Scientist: The surface this nanobody covers spans a helix, nearby strands and a loop of the target, a DUF4440 domain-containing protein from Methylophilaceae.

The target sequence is MTNSDFNAVATQLNQAWDAAFNVKDHAQVVSFYDDEATVLPAGAGQVNGKDALLTFWQGAIASGIVDHKLELIHAEADGNLAFQRGHWSAAVVNAEGQRQSFSGNVHLLYRKQADGNWKLLSHIWN

The starting nanobody is QVQLVESGGGLVQAGGSLRLSCAVSGRTSSNQPMGWFRQAPGKEREFVATILPLFGITLYADSVKGRFTISRDTAKNMVFLQMNSLKIEDTALYYCAVSAPGGGRFSVSPERYDYWGQGTQVTVSS

A model of the two together, with the target as the first chain:
């Protein structure tokens, strides 16, 4: 797969992930992850495996994070591994209805599955 | 059971700095809002700063914005409040607090926090 091909794939994966998160479907969000995936949240401990990922993303949605957006900067694939560098943005709505926007940098590592689909193996942001 | 112990308070000259620490024992998730509140004599407990460990999201009371920084060390299960450019009005008993699991949204309201420390006194002199 050429770099231009994976840029398109990563863009579609970003859109699908954002759509799942923004409709508050944490199970659908976790379905984008490899069985051995690790999430490395900013300033927090790592989250390993699908059971922990379900709890983690459910908690993110419950904490009022909305309007999540992944924007691709660059993506490449080589064999069964691929990565993206990107920007993320989101807003949080607190218990009092106050809204605040946040953004940062994100790195995503993918592993190609037996069915040819790509799943997130590592997900880190700051 | 979650237990919180604050430290780092003391007497400081106006314009000076202090760093408060909160040691958290017991199990917390990365999605539980954590925060600092303060109470001056004869006043109600008021919001100072909160951190949602996920995405590095922080919120500050207008009176401390730009002067105080909340942070977390998840590996050590600690929360910090760096207080710079201290004013006489900052004199108070400072409390660390954590919300209930699953309650989700961070809040500026003390009643939404389930676990509290005993407080550490900060006294700012002229």
């Amino acid at each position: 797969m050429t770099n231009s091909d994976f840029n398109a794939v990563a863009t579609q994966l970003n859109q699908a992930w954002d759509a799942a998160f923004n409709v508050k479907d944490h199970a659908q969000v976790v379905s984008f992850y490899d069985d051995e995936a690790t999430v490395l949240p900013a300033g927090a401990g790592q989250v390993n495996g699908k059971d922990a990922l379900l709890t983690f993303w459910q908690g993110a949605i419950a904490s009022g994070i909305v309007d999540h957006k992944l924007e691709l900067i660059h993506a490449e694939a080589d064999g069964n591994l691929a990565f993206q560098r990107g920007h993320w943005s989101a807003a949080v709505v607190n218990a009092e209805g106050q809204r605040q926007s946040f953004s940062g940098n994100v790195h995503l590592l993918y592993r190609k599955q037996a069915d040819g689909n790509w799943k997130l193996l590592s997900h880190i942001w700051n | 059971q979650v237990q919180l112990v604050e430290s780092g308070g003391g007497l400081v000259q106006a314009g000076g700095s202090l760093r408060l620490s909160c040691a958290v024992s017991g199990r917390t998730s990365s999605n539980q809002p954590m925060g600092w509140f303060r109470q001056a004599p004869g006043k109600e407990r008021e919001f100072v700063a909160t951190i949602l460990p996920l995405f590095g999201i922080t919120l500050y009371a207008d009176s401390v914005k730009g002067r105080f920084t909340i942070s977390r060390d998840t590996a050590k299960n600690m929360v910090f409040l760096q207080m710079n450019s201290l004013k006489i009005e900052d004199t108070a008993l400072y409390y660390c607090a954590v919300s209930a699991p699953g309650g989700g949204r961070f809040s500026v309201s003390p009643e939404r926090y389930d676990y509290w420390g005993q407080g550490t006194q900060v006294t700012v002199s002229s």

How do they meet?

Colleague: With each chain numbered sequentially, the binder's CDR2 lays Leu54, Phe55 and Ile57 against largely hydrophobic target residues. Its CDR3 runs past the target's Ser63 and hydrogen-bonds to Val93, Ala95 and Glu96. All structures and binding effects here are inferred by computation, not observed.

Scientist: The first trial is Gly104→Arg in CDR3. Would it hurt the binder's grip?

Colleague: No, predicted binding holds about steady. Glycine grazes the target's Ala62 and Ser63, while arginine rests against Ala62. However, the binder's Arg105 loses its hydrogen bond to the target's Val93 backbone, perhaps cancelling the gain. The starting design stays.

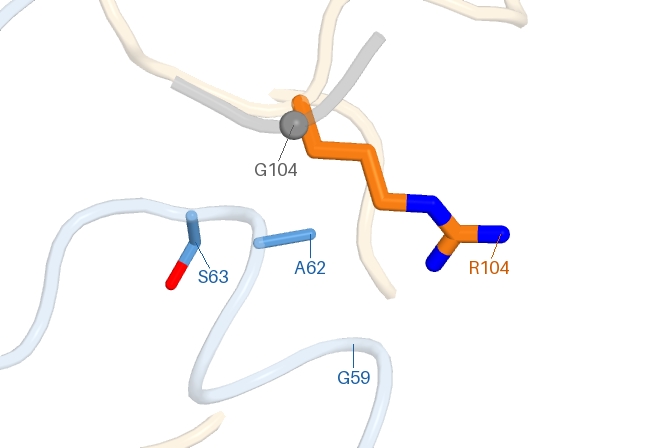
Gly104→Arg near the target's Ala62 and Ser63, with the old side chain gray, the new one orange and target residues blue. Only one of the repeated predictions is pictured each time, with dashes for its possible hydrogen bonds; a bond that most other predictions lack is treated as absent in the text.

Scientist: Which direction does affinity move with Phe106→Met, also in CDR3?

Colleague: Upward, in the prediction, making this the current lead. Methionine keeps the contact with the target's Val92 and the backbone hydrogen bond with Ala95, but leaves Asn94. A flexible side chain may fit more easily, though the contacts don't explain the gain.

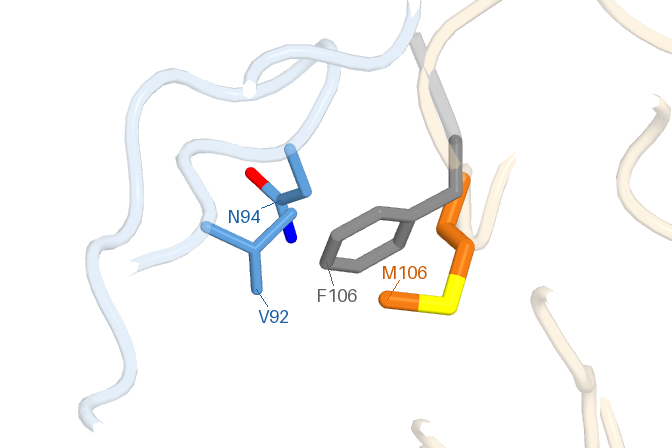
Phe106→Met beside the target's Val92 and Asn94.

Scientist: With Met106 in place, does Gly104→Arg tighten or loosen the modelled complex?

Colleague: It tightens it, and is carried forward. Either residue bonds through its backbone to the target's Ser63, but the binder's Thr58 gains a backbone hydrogen bond to the target's Gln100. The benefit may be indirect, and appears to depend on the surrounding sequence.

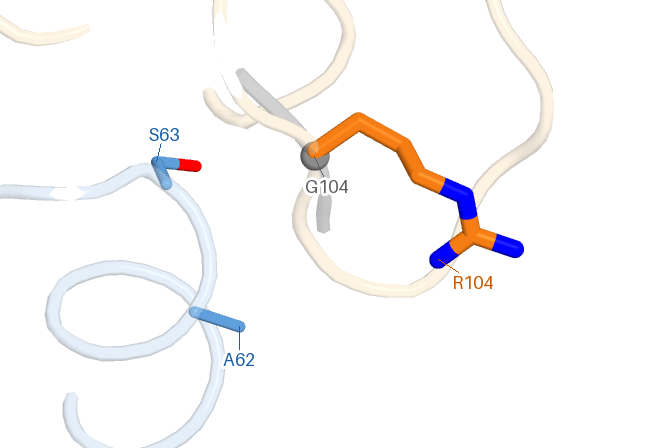
Gly104→Arg beside the target's Ala62 and Ser63.

Scientist: Is Phe55→Val in CDR2 expected to enhance or reduce affinity?

Colleague: It is expected to reduce it. The ring touches the target's Ile65, Trp88, Phe102 and Trp125, whereas the smaller valine reaches only Ile65. The binder's Asn31 and Thr74 also lose hydrogen bonds to the target. We keep phenylalanine.

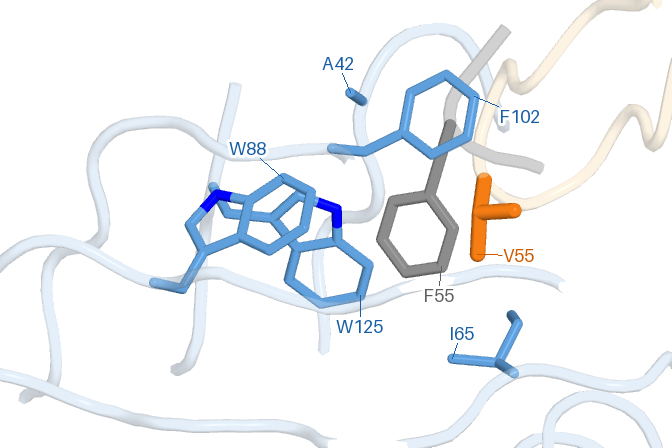
Phe55→Val among the target's Ile65, Trp88, Phe102 and Trp125.

Scientist: Would Phe55→Arg hurt the grip?

Colleague: No, predicted binding is about level, so the current lead stands. Arginine still reaches the target's Trp88 and Trp125, though the binder's Asn31 and Arg104 lose their bonds to the target's Ser63. Its long chain and flat, charged tip suit aromatic rings, which may compensate.

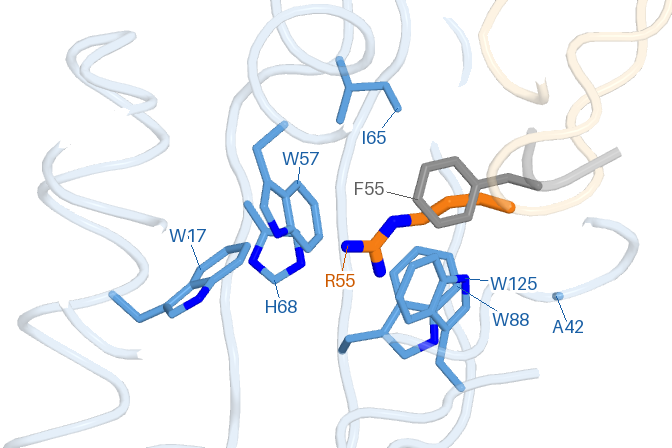
Phe55→Arg near the target's Trp88 and Trp125.

Scientist: Where does affinity go with Leu54→Glu in CDR2 and Ser109→Gly in CDR3?

Colleague: Sharply downward in the prediction, with no reliable docking arrangement. In the current lead, Leu54 lies against the target's Phe56 and Ala60, and Ser109 hydrogen-bonds to its Glu96. A charge on a greasy patch and a missing hydroxyl could each be costly, but this trial cannot separate them.

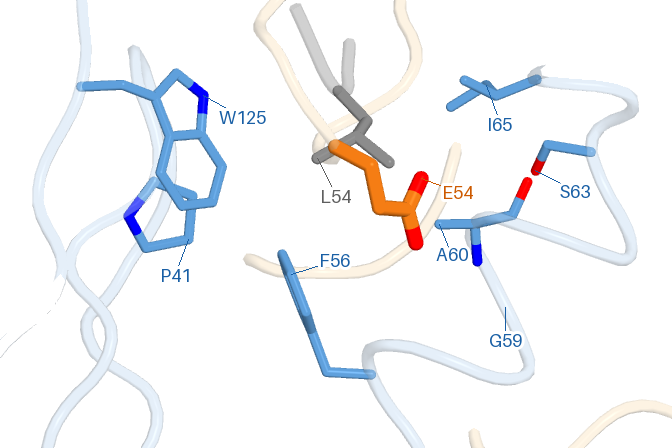
Leu54→Glu near the target's Phe56 and Ala60.

Scientist: Do Phe55→Val, Thr58→Ser, Gly103→Gln and Val108→Thr together tighten or loosen the modelled complex?

Colleague: They tighten it, and all four enter the current lead. Val55 leaves the tryptophans and sits against the target's Phe56 and Ile65. Ser58 loses the bond to Gln100, Gln103 makes no lasting contact, and Thr108 keeps the backbone bond to Glu96.

Elsewhere, the binder's Leu54, Leu59 and Arg104 gain contacts with the target's Gly59, Gln100 and Ala62, respectively. The loops may be settling differently, since valine alone was unfavorable, but no single mutation can take the credit.

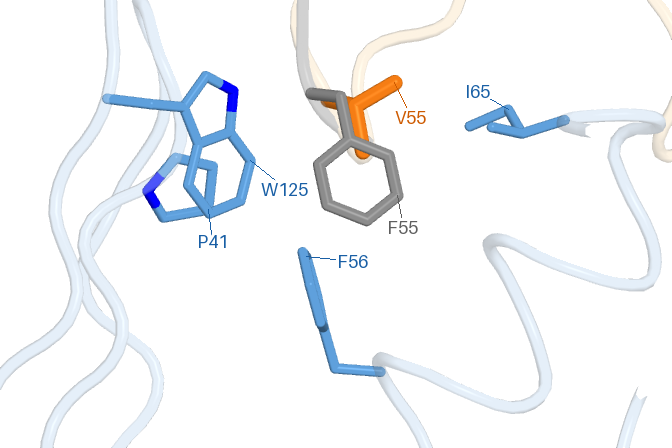
Phe55→Val near the target's Phe56 and Ile65, with the old binder laid onto the new pose.

Scientist: Is Arg104→Tyr with Arg105→Ser expected to be enhancing or reducing?

Colleague: Strongly reducing, by prediction. Tyr104 preserves the contact with the target's Ala62 and the backbone bond to Ser63. Arg105 spans the target's Ser63, Asn94 and Ala95 and bonds to the Val93 backbone, while serine touches only Ala95. That lost reach is a plausible cause, although both positions change.

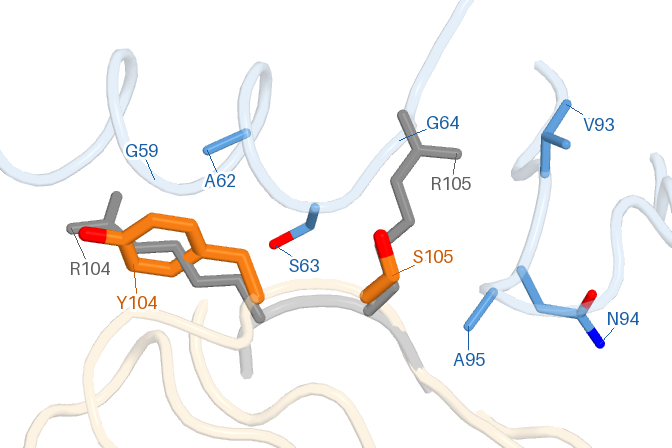
Arg104→Tyr and Arg105→Ser near the target's Ala62, Ser63 and Val93 to Ala95.

Scientist: Would Val55→Met with Arg105→Asn hurt the grip?

Colleague: Yes, predicted binding weakens greatly. Methionine adds the target's Ala60 to valine's contacts. Asparagine retains the Val93 bond and the Ala95 contact, but no longer lies against Ser63 or Asn94. The extra hydrophobic contact apparently cannot rescue the pair.

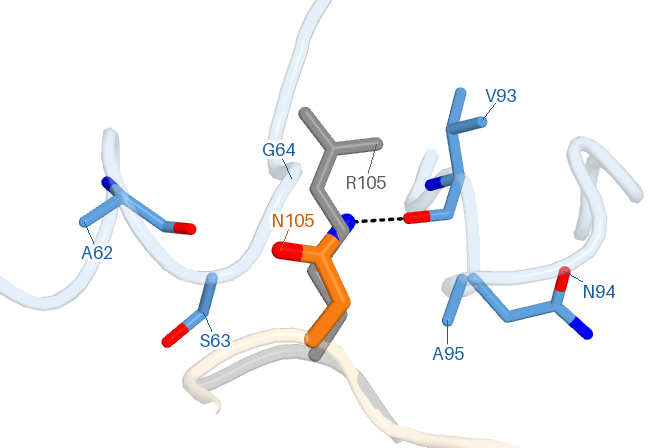
Arg105→Asn near the target's Ser63, Val93, Asn94 and Ala95.

Scientist: Which way does affinity move with Ile57→Leu in CDR2 and Arg112→Lys in CDR3?

Colleague: Upward, as predicted, and both join the current lead. Leucine rests on the target's Phe102, as isoleucine does. Lysine only brushes the target's Ala95 and Glu96, where arginine lies against Ala95, and the binder's Met106 loses touch with the target's Val92. These contacts don't account for the improvement.

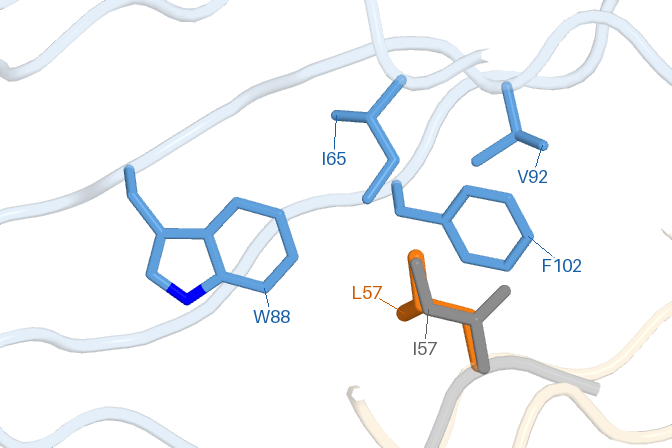
Ile57→Leu beside the target's Phe102.

Scientist: Does Leu52→Thr in CDR2 tighten or loosen the modelled complex?

Colleague: It loosens it. Leucine sits against the target's Ser63, which the shorter threonine hardly reaches. The binder also loses Leu54's contact with the target's Ala60 and Arg104's bond to Ser63. Leu52 may therefore help seat both loops on the helix, and it stays.

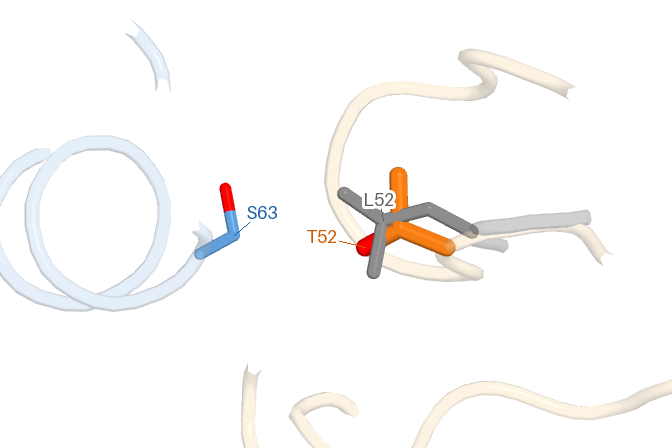
Leu52→Thr beside the target's Ser63.

Scientist: Is the combination of Val55→Thr, Arg104→Phe, Ser107→Lys and Ser109→Asp expected to enhance or reduce affinity?

Colleague: It is expected to reduce it greatly. Thr55 trades the target's Phe56 for Ala60, and Phe104 loses the backbone bond to Ser63. Both serines' side-chain bonds to the target's Glu96 disappear: Lys107 lies against Ala95, while Asp109 bonds through its backbone but brings negative charge close to the glutamate. Repulsion plausibly contributes, among several losses.

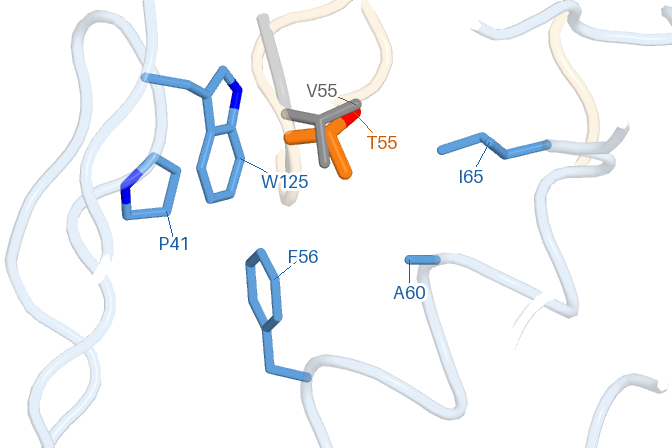
Val55→Thr near the target's Phe56, Ala60 and Ile65.

Scientist: Would Val55→Leu hurt the grip?

Colleague: No, binding is predicted to stay about the same. Leucine keeps the target's Phe56 and Ile65 and adds Ala60. The site seems to accept a larger aliphatic group without rewarding it, so the current lead keeps valine.

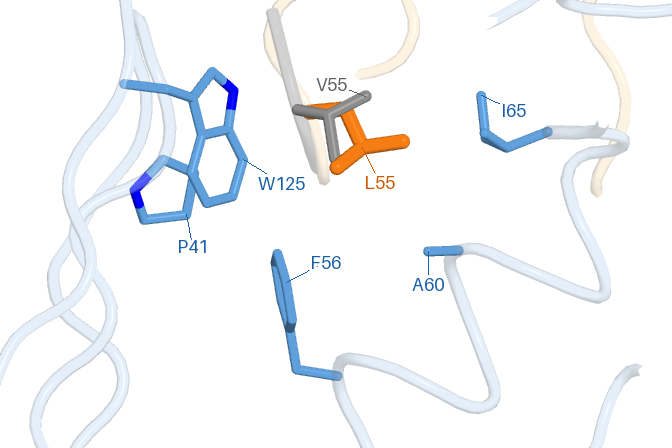
Val55→Leu near the target's Phe56, Ala60 and Ile65.

Scientist: Where does affinity go with Arg104→Thr and Arg105→Ile?

Colleague: Downward, in the prediction. Thr104 keeps the bond to the target's Ser63 and adds one to the Ala62 backbone. Ile105 covers Ser63, Asn94 and Ala95 as arginine does, but its hydrocarbon side chain cannot bond to Val93. That loss may matter, as may removing two positive charges.

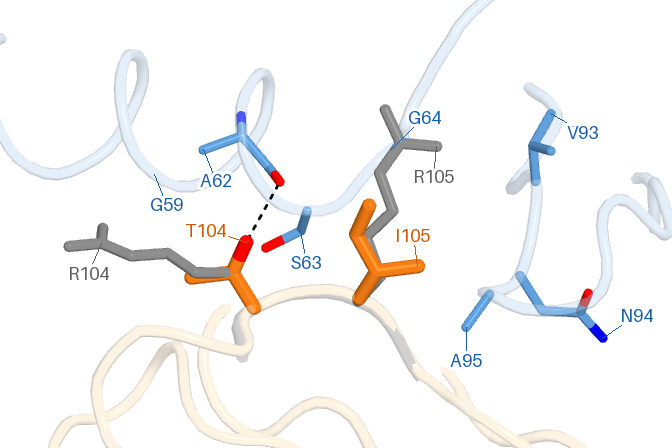
Arg104→Thr and Arg105→Ile near the target's Ala62, Ser63 and Val93 to Ala95.

Scientist: Do Val55→Ala, Arg104→Val, Ser107→Asp and Ser109→Ala tighten or loosen the modelled complex?

Colleague: They loosen it severely, leaving no dependable pose to inspect. The mutations shrink side chains that touch the target's Phe56, Ile65 and Ala62, and replace both serines that bond to its Glu96, one with an acid. Any of these could contribute.

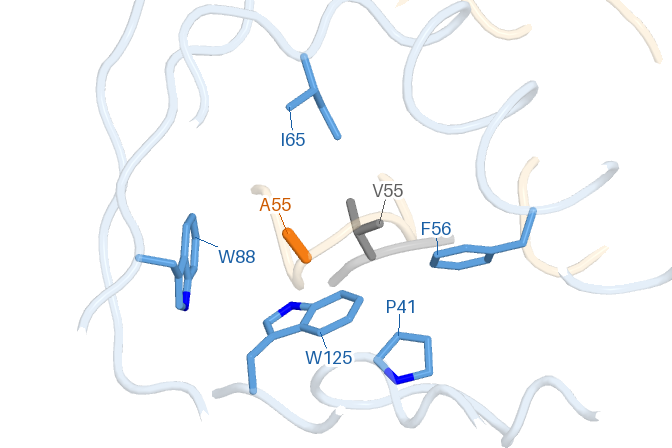
Val55→Ala near the target's Phe56 and Ile65, with the variant laid onto the earlier design's pose.

Scientist: Is Arg105→Asn alone expected to be enhancing or reducing?

Colleague: Expected to be reducing. Asparagine hydrogen-bonds to the target's Ser63 and Val93 backbones and touches Asn94 and Ala95, but no longer packs against Ser63. Hydrogen bonding alone seems insufficient here, suggesting that arginine's length or charge matters too.

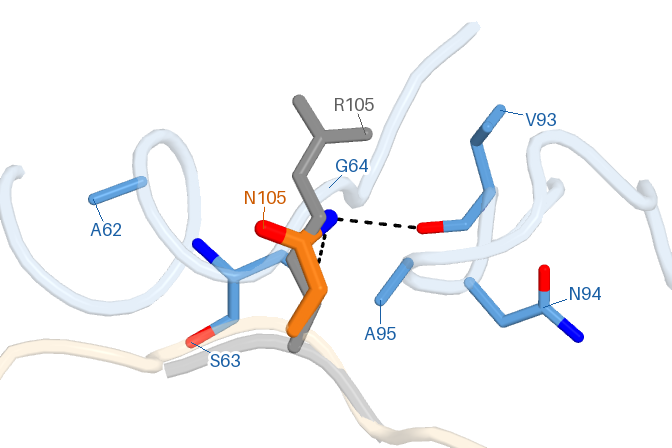
Arg105→Asn near the target's Ser63, Val93, Asn94 and Ala95.

Scientist: Would Leu59→Phe, Arg104→Gln, Arg105→Thr and Ser107→Gly hurt the grip?

Colleague: Yes, predicted binding is far weaker, and the placement is too uncertain to read contacts. The current lead's Leu59 fits against the target's Gln100 and Phe102, where a ring might crowd. Both arginines and a hydroxyl that bonds to the target's Glu96 also go, so the cause is unresolved.

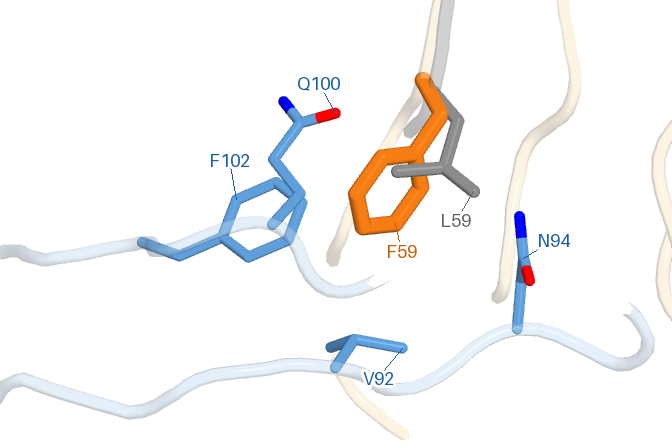
Leu59→Phe near the target's Gln100 and Phe102, with the variant laid onto the earlier design's pose.

Scientist: Which design comes out best overall?

Colleague: The current lead, carrying Phe55→Val, Ile57→Leu, Thr58→Ser, Gly103→Gln, Gly104→Arg, Phe106→Met, Val108→Thr and Arg112→Lys. It is predicted to bind far better than the start, with a confidently modelled interface.

Its sequence is QVQLVESGGGLVQAGGSLRLSCAVSGRTSSNQPMGWFRQAPGKEREFVATILPLVGLSLYADSVKGRFTISRDTAKNMVFLQMNSLKIEDTALYYCAVSAPGQRRMSTSPEKYDYWGQGTQVTVSS

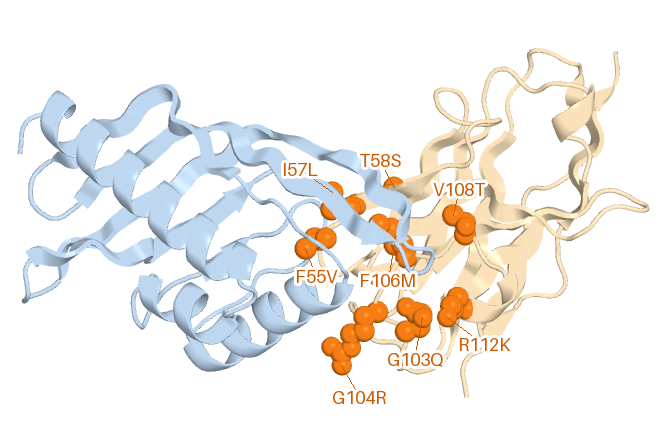
The final complex, with the target pale blue, the binder pale orange and side chains that differ from the start as orange spheres.

Scientist: So what does this target want from a binder?

Colleague: The predictions favor an aliphatic CDR2. The binder's Leu52 and Leu54 cover the target's helix from Phe56 to Ser63, while Leu57 and Leu59 meet its Phe102. Valine or leucine at binder position 55 suits the target's Phe56 and Ile65, although valine is favored only alongside other mutations.

In CDR3, they favor Arg104 against the target's Ala62 and Ser63, and Arg105 reaching from Ser63 to the Val93 backbone. Every design replacing Arg105 fares worse. The binder's Met106 pairs backbones with the target's Ala95, and the small hydroxyl side chains of Ser107, Thr108 and Ser109 hydrogen-bond to its Glu96.

The predictions argue against shortening the binder's Leu52 or Arg105. They also caution against charge at binder position 54, and against acids or lost hydroxyls near the target's Glu96, though that evidence comes only from combined mutations.